A glutamate on one helix of our target, a winged helix-turn-helix transcriptional regulator from Bacillota, meets four side chains of a 71-residue minibinder at once. Nothing here is measured: every structure and effect is computed.

Target: MQCKVINSLYHTINSIKLRQKEPKILQGITTLNQSDIEFIDVLNLNPHQNATALAKLLNISRGAVSQSLGRLEKLGIIERVPVKGNLKEKIIQLTDLGKEIKKEKDLQHQQANQQMCSFLRGLKTNQLEAIMMFLDKVHTLDISRFDCLEHHCAIEEKGEQHA

Starting binder: MKWKKLEFDLDYTDSNGKRHRLRVRAIAVKNPDGSYTIMFLFATPEDGNLFELSPDLIKAIKEEALKILNQ

Backbone model:
């Protein structure tokens, strides 16, 4: 059991690292990266902003914003709209396609959240406490790798007695 | 820009021989030449468990979506 727990932890960590290297989400968009999704979220929450305002909201350079907006405009996800009476100022907004992508992303996120919340609500308090204690131990030990072989794990059980 | 939503079921056998039934939601954008680009894919396994999208699975999903669009 103990080795199964440790092996499951490292399998999970490796799976998460792989997903982060490929910006594709677990069951998600193949033509949009994580940065694109973040832009869509910010635009949905902050309508009627120009590129300078978006750079501040995203805490990135104006050049990085310009690159991302250019990509999203080419994909038909955003549009640049002049302010009436001031053709020098353009606001950035989601197109109908951009709004639909946001809606589908939110549905996916909501479904995953509901499944996790339902699982956690089904656990007893002592089970939740045991999970929290395990995760805290992993965090506190500051290990990059922990090998758990059957005979090796029996020897290493003394190490887990050191809090 | 012209785009369509798709929703369909896909039966997929992975490299380990395990069979999966997936409900797919996709957004397809029509290119100027009349072809389609699949921009958004969301696949839910029938059993609701987490499911990693492999390159082979993504290719299978895109092929089925394009088949539906070209009917």

That glutamate is E104. The binder's K5 and R25 form salt bridges with it, while its I27 and F40 pack against it. Every mutation below is made in the binder, on the incumbent, meaning the best design so far.

What's the predicted effect of F40Y, N49G and F51N on binding? Result: Neutral. Y40 still packs against the target's E104, and its hydroxyl allows a hydrogen bond to Q108. But the pose shifts and two loop contacts disappear, perhaps cancelling the gain.

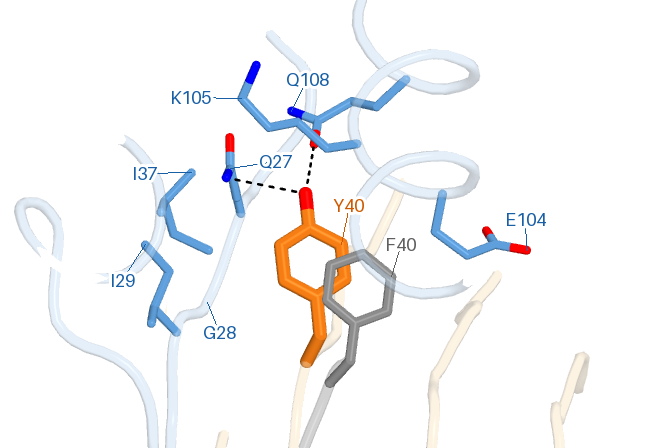
F40Y near the target's E104, K105 and Q108, with the old side chain gray, the new one orange and target residues blue. Dashes in these pictures mark polar contacts in a single prediction; the description keeps to bonds found in a majority of the models.

Would skipping M1N, W3M and E52R mean missing a better binder? Result: No, predicted binding declines, and no reliable pose emerges. W3 lies across the target's D96, L97 and E100, and methionine may be a poor substitute for its broad ring.

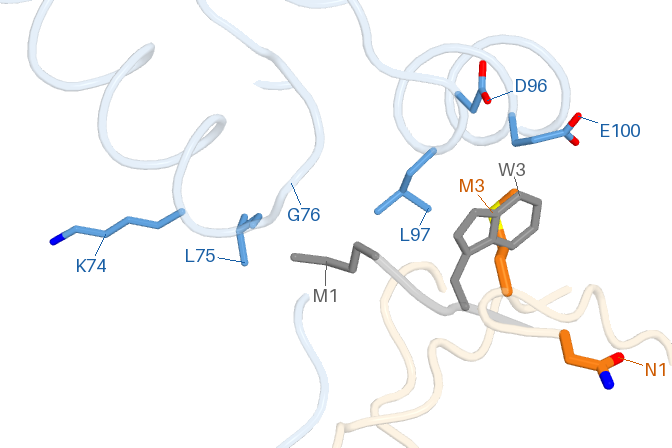
W3M and M1N with the target's L75, G76, D96, L97 and E100.

What consequence do W3Y, K5R and F40G have? Result: Predicted binding becomes far weaker, and the pose uncertain. Arginine keeps K5's charge, but glycine removes F40's packing against the target's E104 and tends to destabilize strands. W3's ring shrinks too, so blame is hard to assign.

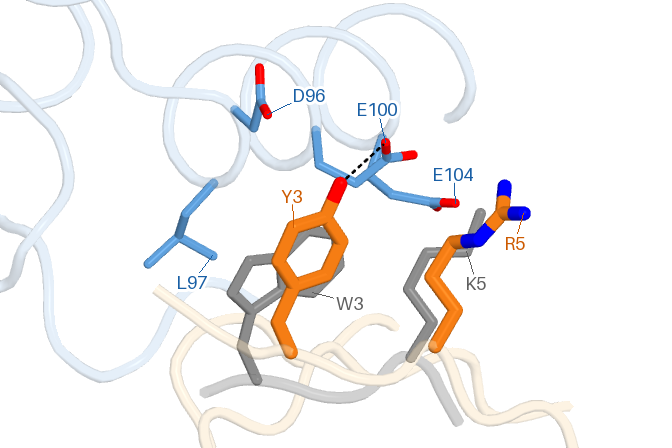
W3Y and K5R with the target's D96, L97, E100 and E104.

Any binding penalty from R25L, F40H and F42L? Result: Yes, a large predicted one, with no dependable pose. Leucine cannot make R25's salt bridge to the target's E104, and both phenylalanines that pack on this helix change alongside it.

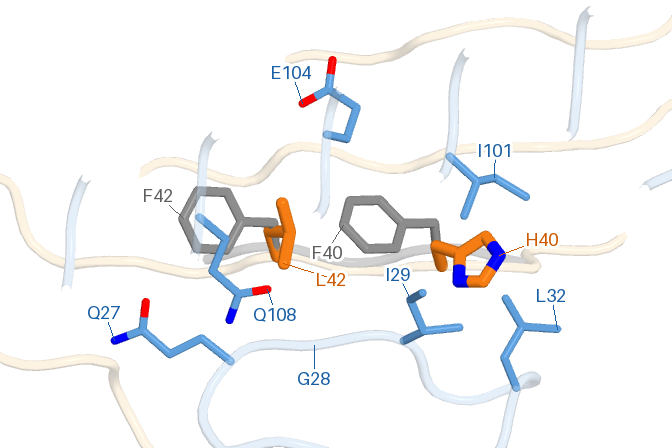
F40H and F42L, laid onto the earlier pose, with the target's Q27, E104 and Q108.

What is the expected affinity change for F40R, A43G and P45R? Result: A decrease. R40 trades packing on the target's E104 for packing on K105 and a hydrogen bond to Q108. A positive charge beside a lysine may be unwelcome, as may glycine in the strand.

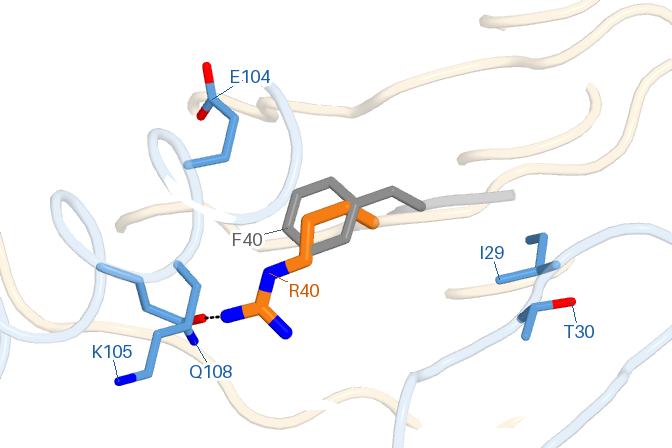
F40R with the target's E104, K105 and Q108.

Suppose someone swaps in F51Y and L53F. Is that an upgrade? Result: More of a wash, by prediction. The original residues only graze the target's loop around Q27, and the replacements make no lasting contact in the shifted pose.

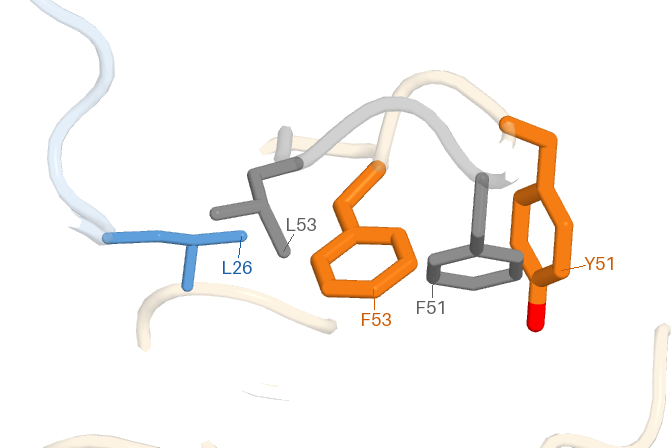
L53F and F51Y near the target's L26, with the old binder laid onto the new pose.

How do F40D and E52D affect predicted binding? Result: Negatively, leaving the pose unresolved. Aspartate puts a negative charge where F40 packs against the target's E104, so repulsion is plausible.

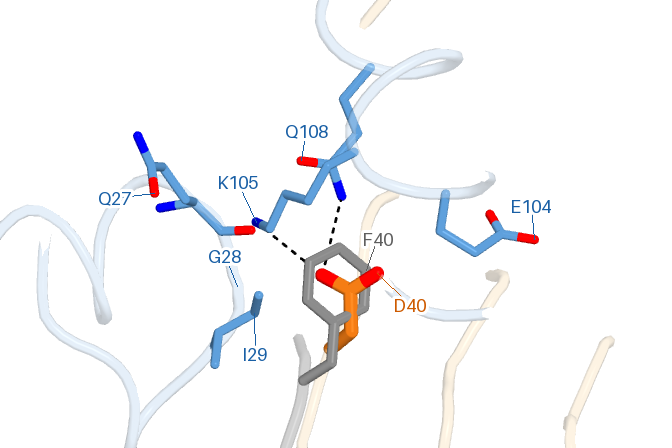
F40D with the target's E104, K105 and Q108.

If we drop I38V and L41E, do we lose a better binder? Result: No, modelled binding falls, with no trustworthy pose. Both original residues merely brush the target, so contacts explain little. Glutamate may sit badly in a hydrophobic strand position.

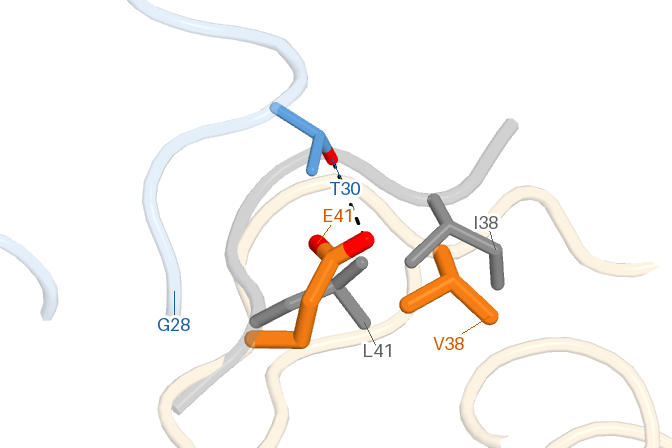
L41E and I38V with the target's G28 and T30.

What follows from L41E, P55E and I58E? Result: Predicted binding weakens, and the pose is again uncertain. Neither P55 nor I58, both on the binder's helix, has a stable target contact to lose. Replacing two hydrophobic residues with charges might disturb the binder's own fold.

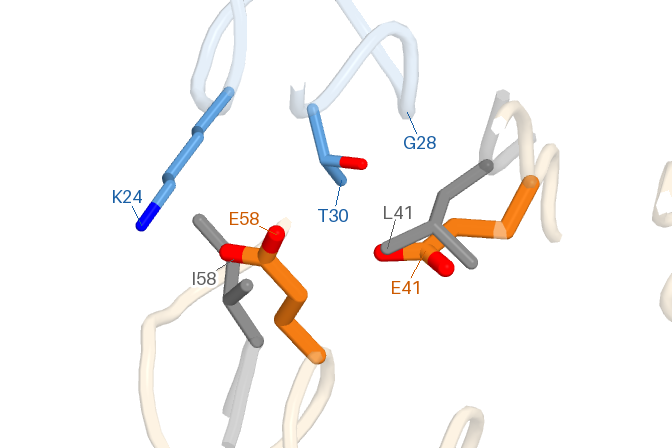
L41E and I58E with the target's K24, G28 and T30.

Is there a penalty for R25Y, L41F and E52D? Result: Yes, a heavy one in the prediction, and no convincing pose. As in the R25L design, a salt bridge to the target's E104 is forfeited, though the bulkier F41 could also contribute.

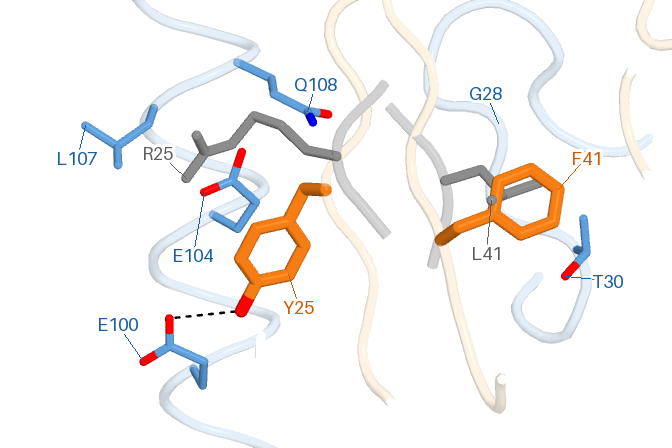
L41F and R25Y with the target's G28, T30, E104 and Q108.

What affinity change is expected from I38L and F42Q? Result: An increase, making this the incumbent. Q42 keeps phenylalanine's packing on the target's Q108 and adds a hydrogen bond to Q111, so an amide seems to suit these glutamines. L38 only skims the target's T30, but the pose shifts, and either mutation could be responsible.

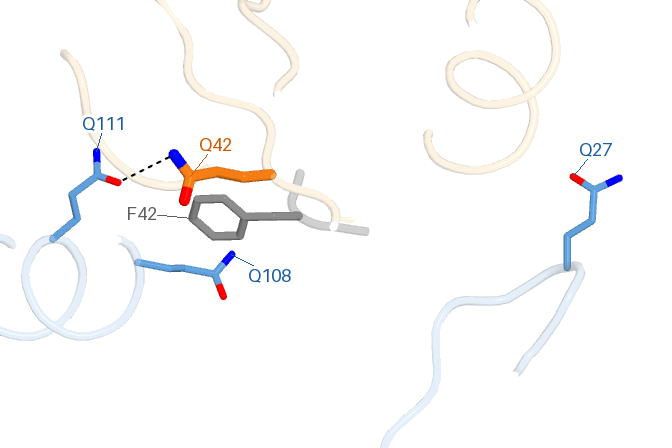
F42Q with the target's Q27, Q108 and Q111.

Would T44L, I58L and K59I be an upgrade? Result: Yes, a predicted upgrade, and all three carry forward. Where I58 packs only on the target's L26, L58 reaches K24, L26, I29 and T31, a largely nonpolar surface suited to leucine. As the pose shifts, the binder's F40 gains a backbone hydrogen bond with the target's T30. L44 and I59 make no sustained contact, so L58 is the likeliest contributor.

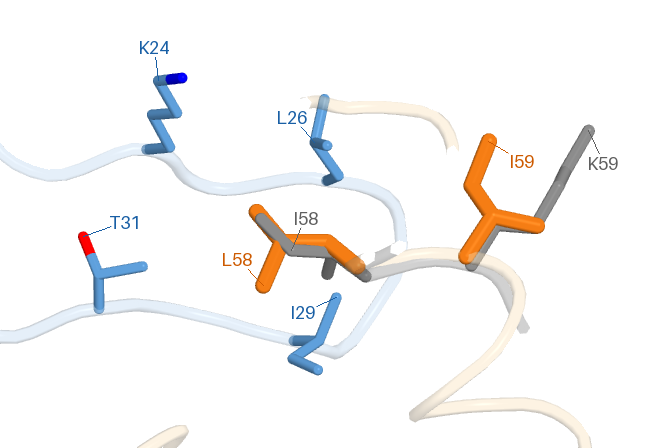
I58L and K59I with the target's K24, L26, I29 and T31, the old binder laid onto the new pose.

What's the modelled effect of L50H and K62M? Result: Negative. H50 adds a hydrogen bond to the target's R19, but methionine cannot replace K62's bond to the backbone of the target's Q27. The F40 backbone bond also disappears, and these losses may outweigh the gain.

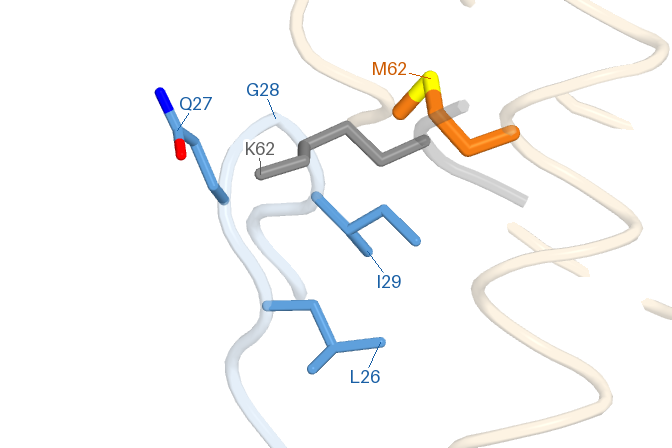
K62M with the target's Q27, G28 and I29.

Would passing over M39L and P55E mean missing a better binder? Result: Yes, predicted binding improves, and this becomes the incumbent. L39 keeps the target's hydrophobic L75 and I77 while giving up methionine's contacts with T30, L32 and I101. E55 packs on the target's L26, which proline only grazes. That may help, though the contacts don't settle it.

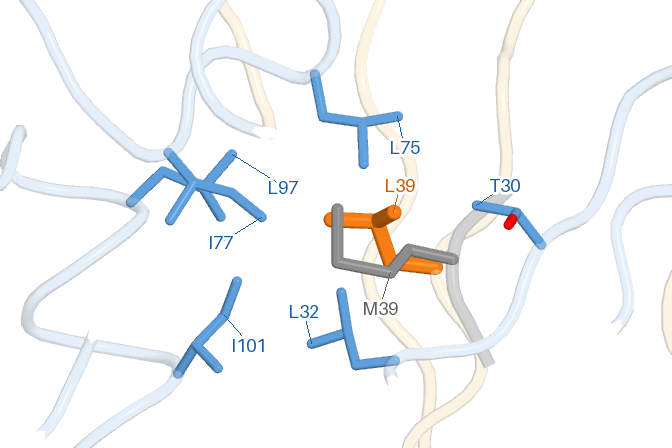
M39L with the target's T30, L32, L75, I77 and I101.

What do L41T and E55L do? Result: Predicted binding becomes much weaker. In the incumbent, L41 packs on the target's E104 and makes backbone hydrogen bonds to K105 and Q108. T41 holds none of these, and the F40 backbone bond goes too. L55 still packs on the target's L26, so suspicion falls on the shorter threonine.

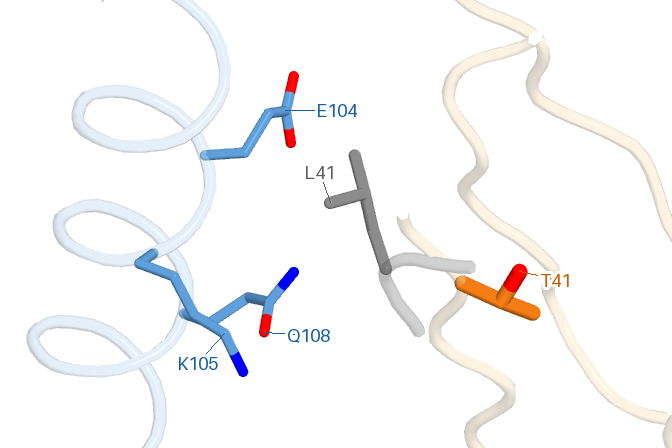
L41T with the target's E104, K105 and Q108.

Any cost to Y12F and Q42S? Result: None predicted, and no bonus either. Position 12 stays off the interface, and S42 hardly reaches the target's Q108. L41 loses its bond to that glutamine, while the binder's D47 gains one to the target's Q115. Evidently glutamine is not essential at 42.

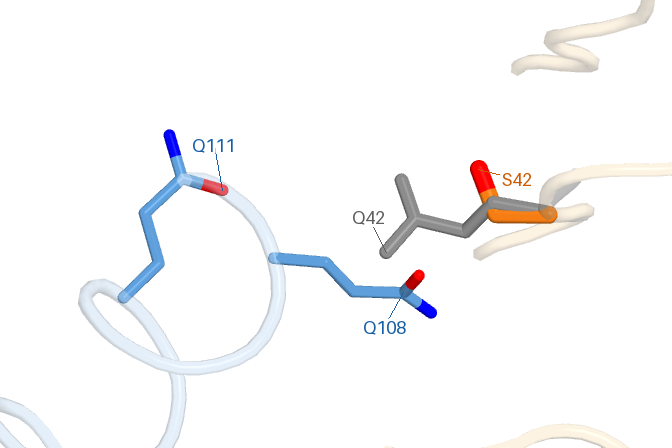
Q42S with the target's Q108 and Q111.

How is affinity expected to change with W3F and Q42M? Result: It decreases. F3 touches the same target residues as tryptophan, and M42 still packs on the target's Q108. L50 loses the target's R19 and L41 its bond to Q108, but the serine design tolerates that last loss, so the explanation is incomplete.

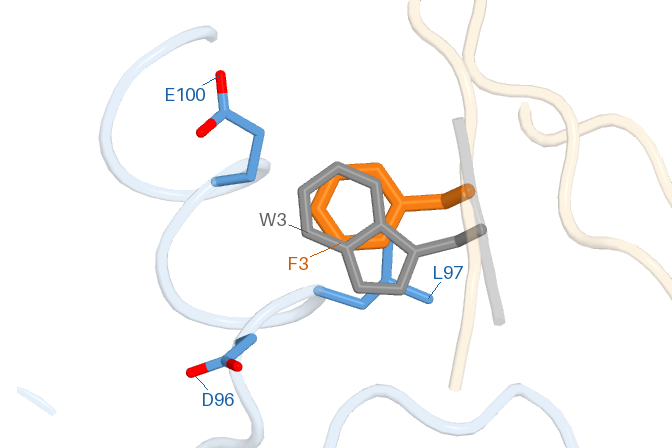
W3F with the target's D96, L97 and E100.

Is swapping in W3L and L41E an upgrade? Result: No, a steep predicted downgrade, without a credible pose. Leucine offers less surface than tryptophan, and E41 would set a negative charge against the target's E104.

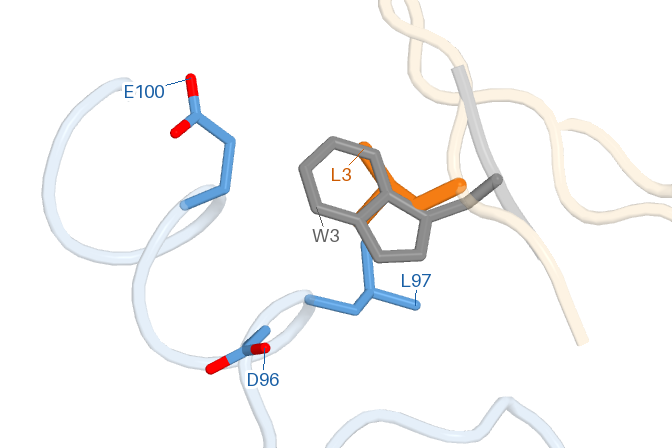
W3L, laid onto the earlier pose, with the target's D96, L97 and E100.

The best design carries I38L, M39L, F42Q, T44L, P55E, I58L and K59I. It is predicted to bind far better than the start, with a confidently modelled interface.

Final binder: MKWKKLEFDLDYTDSNGKRHRLRVRAIAVKNPDGSYTLLFLQALPEDGNLFELSEDLLIAIKEEALKILNQ

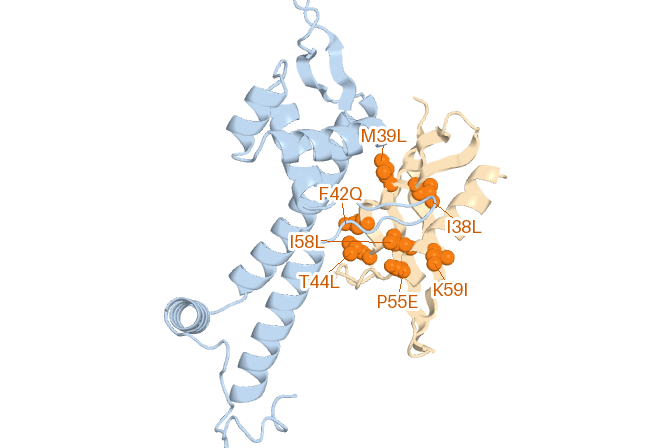
The final complex, with the target pale blue, the binder pale orange and the changed side chains as orange spheres.

So what does this target want? Along its acidic helix, the predictions favor positive residues at binder positions 5 and 25, facing the target's E100 and E104, and tryptophan at 3 across D96, L97 and E100. At its loop, they favor a strand whose L38 and F40 pair backbones with the target's G28 and T30. From the binder's helix, L58 covers the target's L26 and I29, and K62 bonds to the backbone of Q27.

Within the strand, the predictions favor leucine at 39 against the target's L75 and I77, phenylalanine or tyrosine at 40, leucine at 41 and a polar residue at 42. They disfavor charge or glycine at 40, glutamate or threonine at 41, and replacing W3 or R25. Since every mutation arrives with others, each preference remains an inference.